User: The target is a GNAT family acetyltransferase from Imperialibacter.

Target sequence: MKIRKGTIEEVAEASLHIPELHDPYKTAVYHQRLGNTPHLILVAEADGKVAGFKVGYDRYKDGSFYSWMGGLLPAYRSQGIYQELTATMEQWASENGYTHMLLKTRNKLKPMIRFCLSQGYYVSGFSEHPDPMESRIYFRKELQVKSQNANAK

Starting minibinder: DEESSEYYNMNQGDPEEAMEIVGKLMGDVLSKKEMEKLKYYALYDKKKFKKLVKKYVEKYAKKLGAKAKLLKAIWGLN

Predicted complex (target, then binder):
């Protein structure tokens, strides 16, 4: 299993194989959203196949890096792959001058909420929806400042 | 008891994201009432939201110019 930069086309194609996505975004949405903004598209590759993805961009231009979309194909879940995608994006964001991560998720997505808490994210906001299960929970995580240069050795 | 370790985050169909696109591409053309109506349907009825976007794209096609074509591509309007 390998994590690498991917393409909009790879993400759109992988989305067709995620059952929880009933009407996956077309590439025009990805192009409009990511277009002229700093962004990162990561894919997890296993056995020459895309197993999952994570897409983020500089949504707020405020020092945050926004994790917008992500998912795993069912056969590749519960193997730590999304943790690796998340860590890779966090490292990239830190290296590119971002001070914190932001994301939002739907209130009904308990696995994602537990994942965010387990990865050191904290609740930073809430957006109410008429259906409480569709309310959005906002999460934030401070990125490590590269303050320690291991002399290493 | 095992907790599912499925990890995915799907912002597809998100009302805030839909209204960001509307604001960027139609915000200087729509009235306040028209914006609020779209905001309502973005929350309550995504099919009516798309129909209303199509209606406003047709109503304001001249003012929108090239943005009309982009709006049609984004939401699959015909």
């Amino acid at each position: 299993m390998k994590i690498r930069k991917g393409t909009i086309e790879e993400v759109a194609e992988a989305s067709l194989h995620i059952p929880e996505l009933h009407d996956p975004y077309k590439t025009a949405v990805y192009h409009q959203r990511l277009g002229n903004t700093p962004h990162l598209i990561l894919v997890a590759e296993a056995d020459g196949k895309v197993a999952g993805f994570k897409v983020g961009y500089d949504r707020y231009k405020d020092g945050s890096f926004y994790s917008w979309m992500g998912g795993l194909l069912p056969a590749y879940r519960s193997q730590g792959i999304y943790q690796e995608l998340t860590a890779t994006m966090e490292q990239w964001a830190s290296e590119n001058g971002y001070t914190h991560m932001l994301l939002k998720t739907r209130n009904k997505l308990k696995p994602m909420i537990r994942f965010c808490l387990s990865q050191g994210y904290y609740v930073s906001g809430f957006s109410e929806h008429p259906d409480p299960m569709e309310s959005r929970i906002y999460f934030r995580k401070e990125l490590q400042v590269k303050s320690q240069n291991a002399n290493a050795k | 008891d095992e907790e599912s370790s499925e990890y995915y985050n799907m912002n597809q169909g998100d009302p805030e994201e839909a209204m960001e696109i509307v604001g960027k591409l139609m915000g200087d053309v729509l009235s306040k009432k028209e914006m609020e109506k779209l905001k309502y349907y973005a929350l309550y009825d995504k099919k009516k939201f798309k129909k209303l976007v199509k209606k406003y794209v047709e109503k304001y096609a001249k003012k929108l110019g090239a943005k009309a074509k982009l709006l049609k591509a984004i939401w699959g309007l015909n």

All structures and binding outcomes here are computed predictions, with no measurements behind them.

The first variant is D1S+Y8F+M10N, in the binder's opening loop. D1 has no steady contact, Y8 grazes target residues including G70 and G71, and M10 rests on target E20 and L21. Does it hurt binding?

Advisor: No, it is predicted to help, and becomes the baseline. F8 settles against target E20, N10 keeps the contact with target L21, and S1 stays free. Losing the hydroxyl may let the ring seat better, though no single substitution can take the credit.

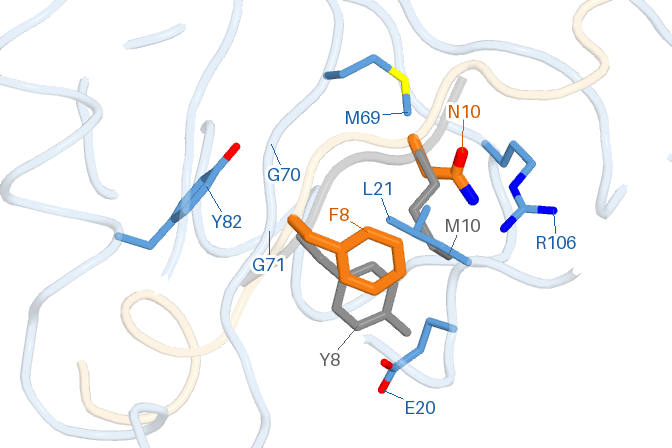
Y8F+M10N near target E20, L21 and G70, with old side chains gray, new ones orange and target residues blue. Throughout, dashed lines are the polar contacts of just the one model drawn; a bond that most other predictions lack is treated as absent in the text.

User: Binder L43, in helix 2, lies against target H129 and P130. Give me a call on L43R: keep, cut, or indifferent?

Advisor: Indifferent; predicted binding is flat, so L43 stays. R43 hydrogen-bonds to the backbone of target E128, and its own backbone bonds to H129. These polar contacts may simply offset the lost packing.

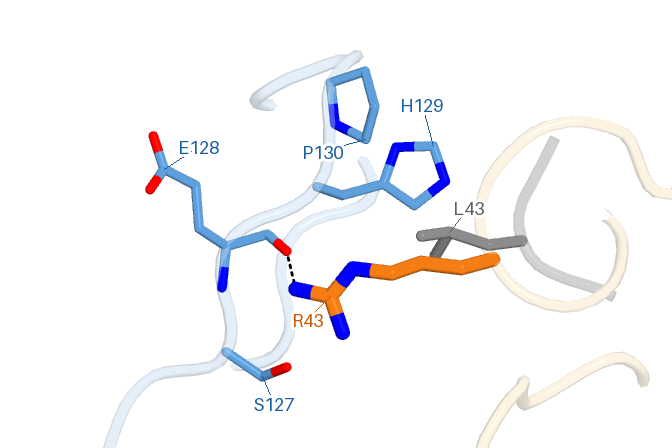
L43R beside target E128, H129 and P130.

User: Binder K24, in helix 1, only brushes target Q32. Which way does K24D shift affinity?

Advisor: Upward; predicted affinity rises, and D24 joins the baseline. It hydrogen-bonds to target Q32 and forms a salt bridge with R33. Replacing a positive charge with a negative one beside that arginine probably turns repulsion into attraction.

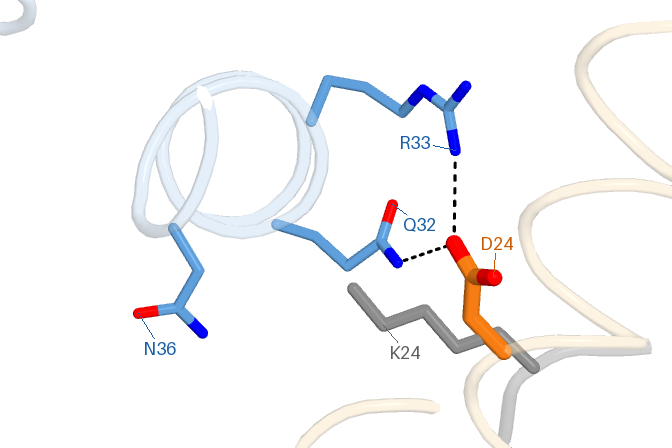
K24D with target Q32, R33 and N36.

User: Binder E20, in helix 1, forms salt bridges with target R33 and R59, while L70, in helix 4, skims target A28 and Q32. Predict the outcome of E20D+L70E on complex formation.

Advisor: Complex formation is predicted to be favoured, and both substitutions carry forward. D20 keeps both bridges, E70 hardly reaches target Q32, and binder E16 gains packing against target R59 and Y60. The shorter acid may let helix 1 sit more snugly, but its effect cannot be separated from that of L70E.

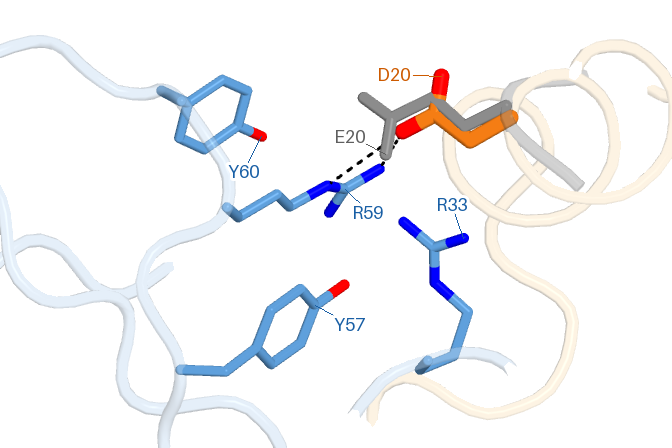
E20D among target R33, R59 and Y60.

User: Binder loop residue N11 hydrogen-bonds to target Y66 and the W68 backbone. E17, in helix 1, packs against and hydrogen-bonds to target Y25 and W68, and Y44, in helix 2, touches target P130. Is N11R+E17L+Y44L an improvement over the baseline?

Advisor: No, it's a large predicted step backward. R11 has only a backbone hydrogen bond to target Y25, L17 lies against target Y25, R33 and W68 without hydrogen bonds, and L44 has no stable partner. The lost polar bonds are a plausible cause, though any of the three could contribute.

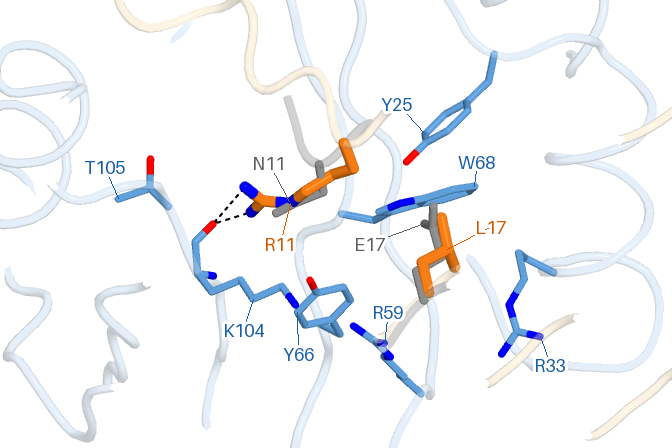
N11R+E17L near target Y25, Y66 and W68.

User: Binder I74, in helix 4, sits against target A28, V29 and Q32, and E17 bonds to target Y25 and W68. Does E17L+I74V hurt binding?

Advisor: Yes, it hurts predicted binding, so the baseline stands. V74 still meets target A28 and V29 but leaves Q32. L17 again packs without hydrogen bonding, which suggests that the target's Y25 hydroxyl and W68 ring nitrogen prefer a polar partner.

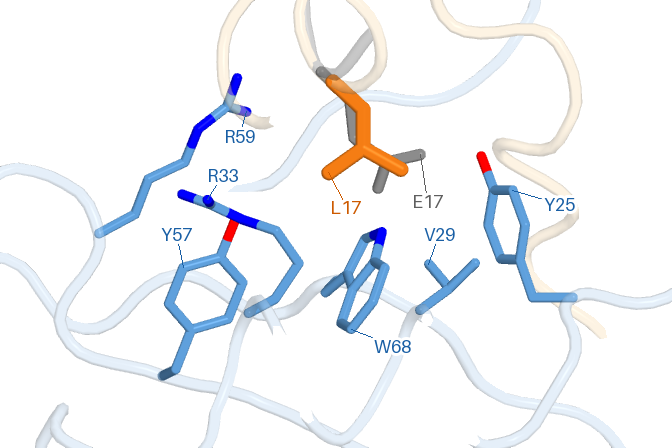
E17L with target Y25, R33 and W68.

User: In the binder's loop, F8 lies on target E20 and L21. N9 hydrogen-bonds to target S67, pairs backbones with G70, and nestles against M69, L103 and M112. Keep, cut, or indifferent on F8Y+N9H?

Advisor: Cut; modelled binding worsens. Y8 touches target E20 and L109 but leaves L21. H9 keeps the target G70 pairing and adds contacts with W68 and the K104 backbone, yet loses S67 and M69. A ring may fit this site less well than a small amide, although the restored hydroxyl on Y8 could also matter.

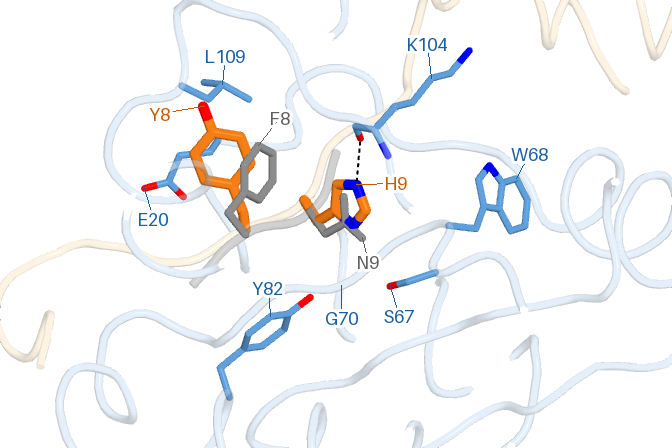
F8Y+N9H near target E20, S67, G70 and L109.

User: Binder loop residue Q12 hydrogen-bonds to the target backbone at H22, D23 and Y25. F8 covers target E20 and L21, and E17 bonds to target Y25 and W68. Predict the direction in which F8N+Q12I+E17A shifts affinity.

Advisor: Downward; affinity is expected to drop sharply, and the variant is set aside. It cannot be placed reliably on the target, so its contacts are unknown. Removing an aromatic ring and two hydrogen-bonding side chains together probably leaves too little to anchor it.

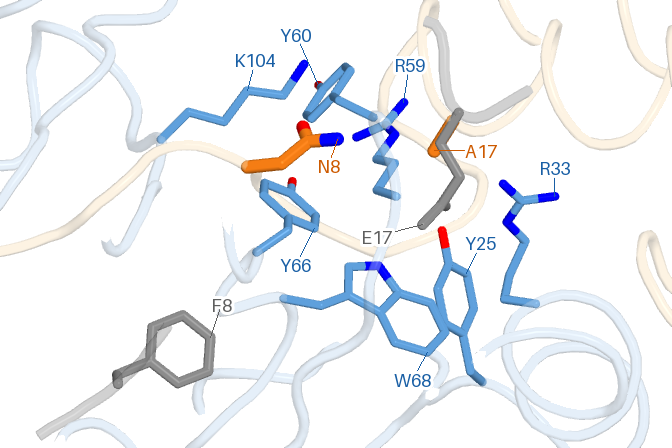
F8N+E17A laid onto the earlier design's pose, near target Y25, R33 and W68.

User: In helix 1, binder E16 forms salt bridges with target R59 and K104 and hydrogen bonds with Y60 and Y138. Binder L25 grazes target Q32. What does E16T+L25Y do to complex formation?

Advisor: It is predicted to be strongly disfavoured, so neither is kept. T16 manages only a hydrogen bond to target K104, while the binder's new Y25 packs against and bonds to target Q32. Threonine is short and uncharged, and the tyrosine apparently cannot make up for the lost glutamate network.

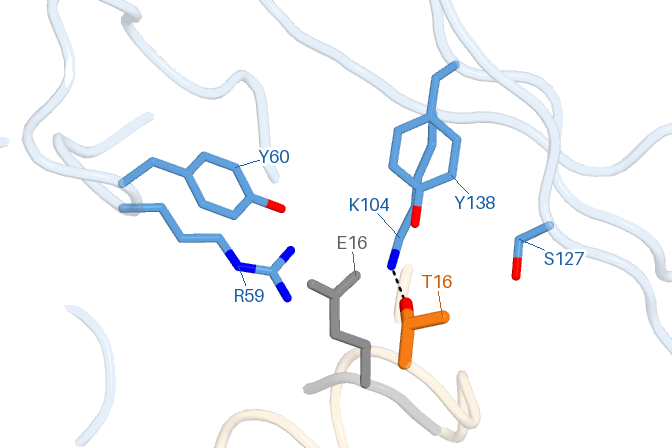
E16T among target R59, Y60, K104 and Y138.

User: Binder E3, in the opening loop, makes only glancing contact with target P111. Is E3I an improvement over the baseline?

Advisor: No, it's a large step backward in the predictions. I3 lies against target G80 and Q83, while binder N9 loses its bond to target S67 and binder Q12 its bond to target H22. The hydrophobic side chain may pull the loop toward another patch and disturb its hold further along.

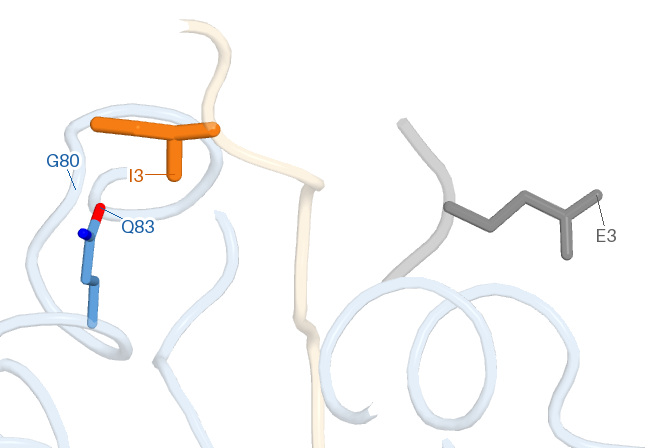
E3I near target G80 and Q83, with the old binder laid onto the new pose.

User: In that loop, N9 bonds to target S67 and G70, N10 touches target L21, and Q12 holds the target backbone at H22, D23 and Y25. Does N9Y+N10Y+Q12L hurt binding?

Advisor: Yes, predicted binding suffers badly, and the baseline stays. The binder shifts: Y9 moves to target E20 and L21, Y10 to target Y25, M69 and K104, and L12 merely rests on target Y25. The larger rings and the leucine probably cannot reproduce the close hydrogen bonding of the amides.

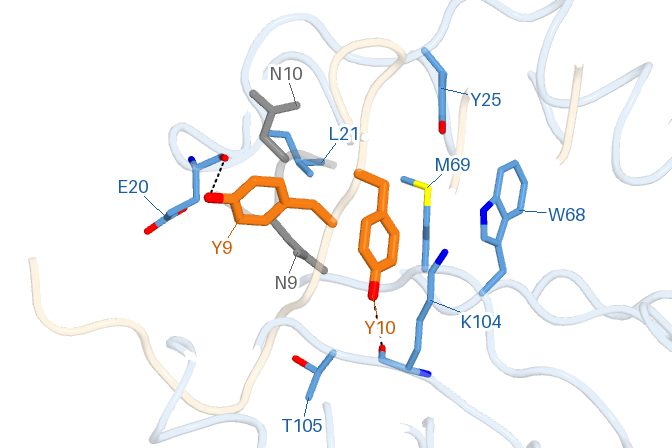
N9Y+N10Y near target E20, L21, M69 and K104, with the old binder laid onto the new pose.

User: Binder I74 contacts target A28, V29 and Q32. Give me a call on I74V alone: keep, cut, or indifferent?

Advisor: Indifferent; computed binding is flat, and I74 remains. V74 meets target A28 and Q32, so a slightly smaller hydrophobic residue seems sufficient. This points to E17L as the likely liability in E17L+I74V. Binder N9 also loses its bond to target S67 here, so that loss alone need not be costly.

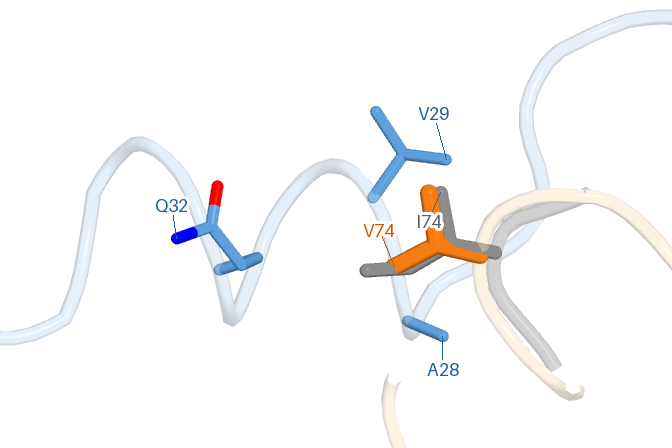
I74V beside target A28, V29 and Q32.

User: Binder A61, in helix 3, has no lasting contact with the target. Which way does A61E shift affinity?

Advisor: Neither direction; predicted affinity is about unchanged, and A61 stays. E61 makes no steady contact either, probably because it lies away from the interface.

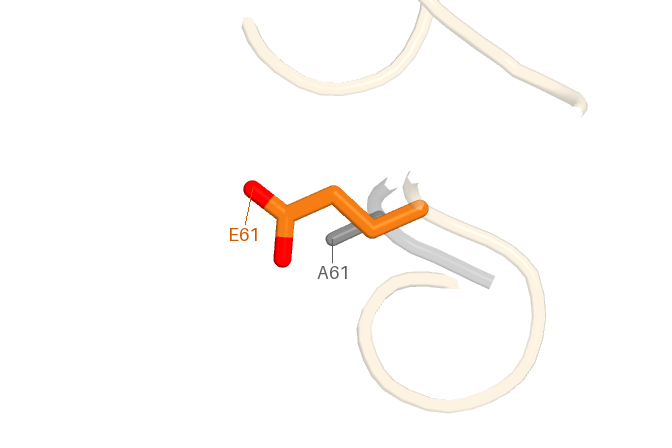
A61E, with no target residue close enough to be drawn.

User: Binder E6, in the loop, rests on target P111, and I21, in helix 1, on target Q32 and R33. Predict the outcome of E6R+I21L on complex formation.

Advisor: Complex formation is predicted to be heavily disfavoured, so both are dropped. The new residues keep the same partners, so their own contacts don't explain the result. Elsewhere, binder D14 trades its salt bridge with target R59 for one with R136, and binder E16 loses packing on R59, which may signal an indirect effect.

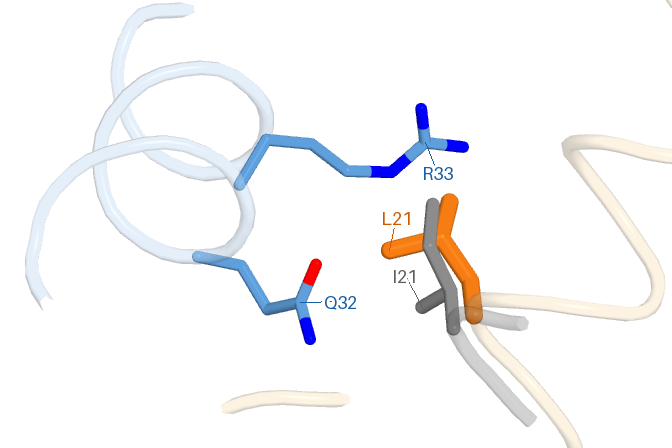
I21L against target Q32 and R33.

User: In the binder's loop, Y7 leans on target Y82, and D14 forms salt bridges with target R59 and K104. Is Y7N+D14F an improvement over the baseline?

Advisor: No, it's predicted to be a major step backward. No dependable placement emerges, so there are no new contacts to read. Losing aromatic packing and removing an acid from a positive patch could both contribute.

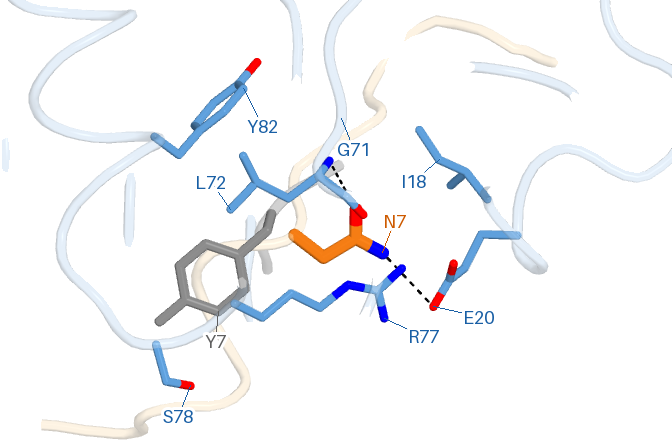
Y7N near target L72, R77 and Y82.

User: Binder A73, in helix 4, just brushes target A28. Does A73M hurt binding?

Advisor: No, predicted binding is essentially unchanged, and the baseline keeps A73. M73 packs against target A28, but this small contact seems to add little.

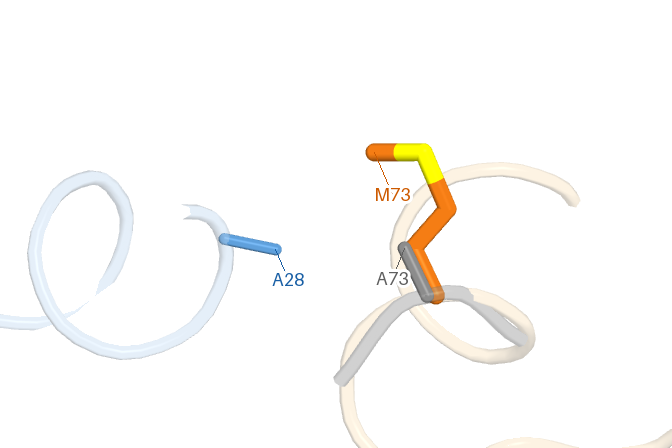
A73M beside target A28.

User: Which design comes out best overall?

Advisor: The one carrying D1S+Y8F+M10N+E20D+K24D+L70E. It is predicted to bind far better than the start, with a confidently modelled interface.

Its sequence: SEESSEYFNNNQGDPEEAMDIVGDLMGDVLSKKEMEKLKYYALYDKKKFKKLVKKYVEKYAKKLGAKAKELKAIWGLN

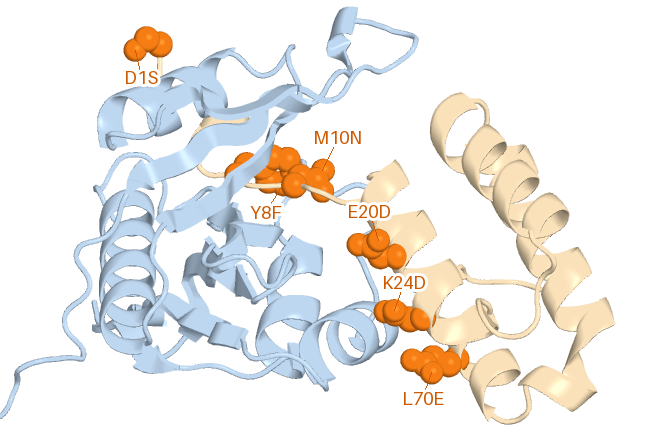
The whole final complex, with the target pale blue, the binder pale orange and side chains that differ from the start as orange spheres.

User: What does this target want from a binder?

Advisor: The predictions favour an acidic face against the target's R33, R59 and K104, supplied by binder D14, E16, D20 and D24. K24D is the clearest evidence, since it stands alone. At binder position 17, they favour glutamate, which can hydrogen-bond to target Y25 and W68, over leucine, which only packs.

They also favour a closely fitted loop. Aromatic binder Y7 and F8 cover target Y82, E20 and L21, while the amides of binder N9, N11 and Q12 bond to the target's strand around S67 and its loop from H22 to Y25. These preferences are less certain individually, because the substitutions come in groups.

Binder positions 43, 61, 73 and 74 tolerate the substitutions tried, without predicted gain. The changes to avoid are removing acids from the charged face, replacing the loop's amides with bulky or hydrophobic residues, and introducing E3I or E6R+I21L, which suggest that even lightly engaged positions can unsettle the interface.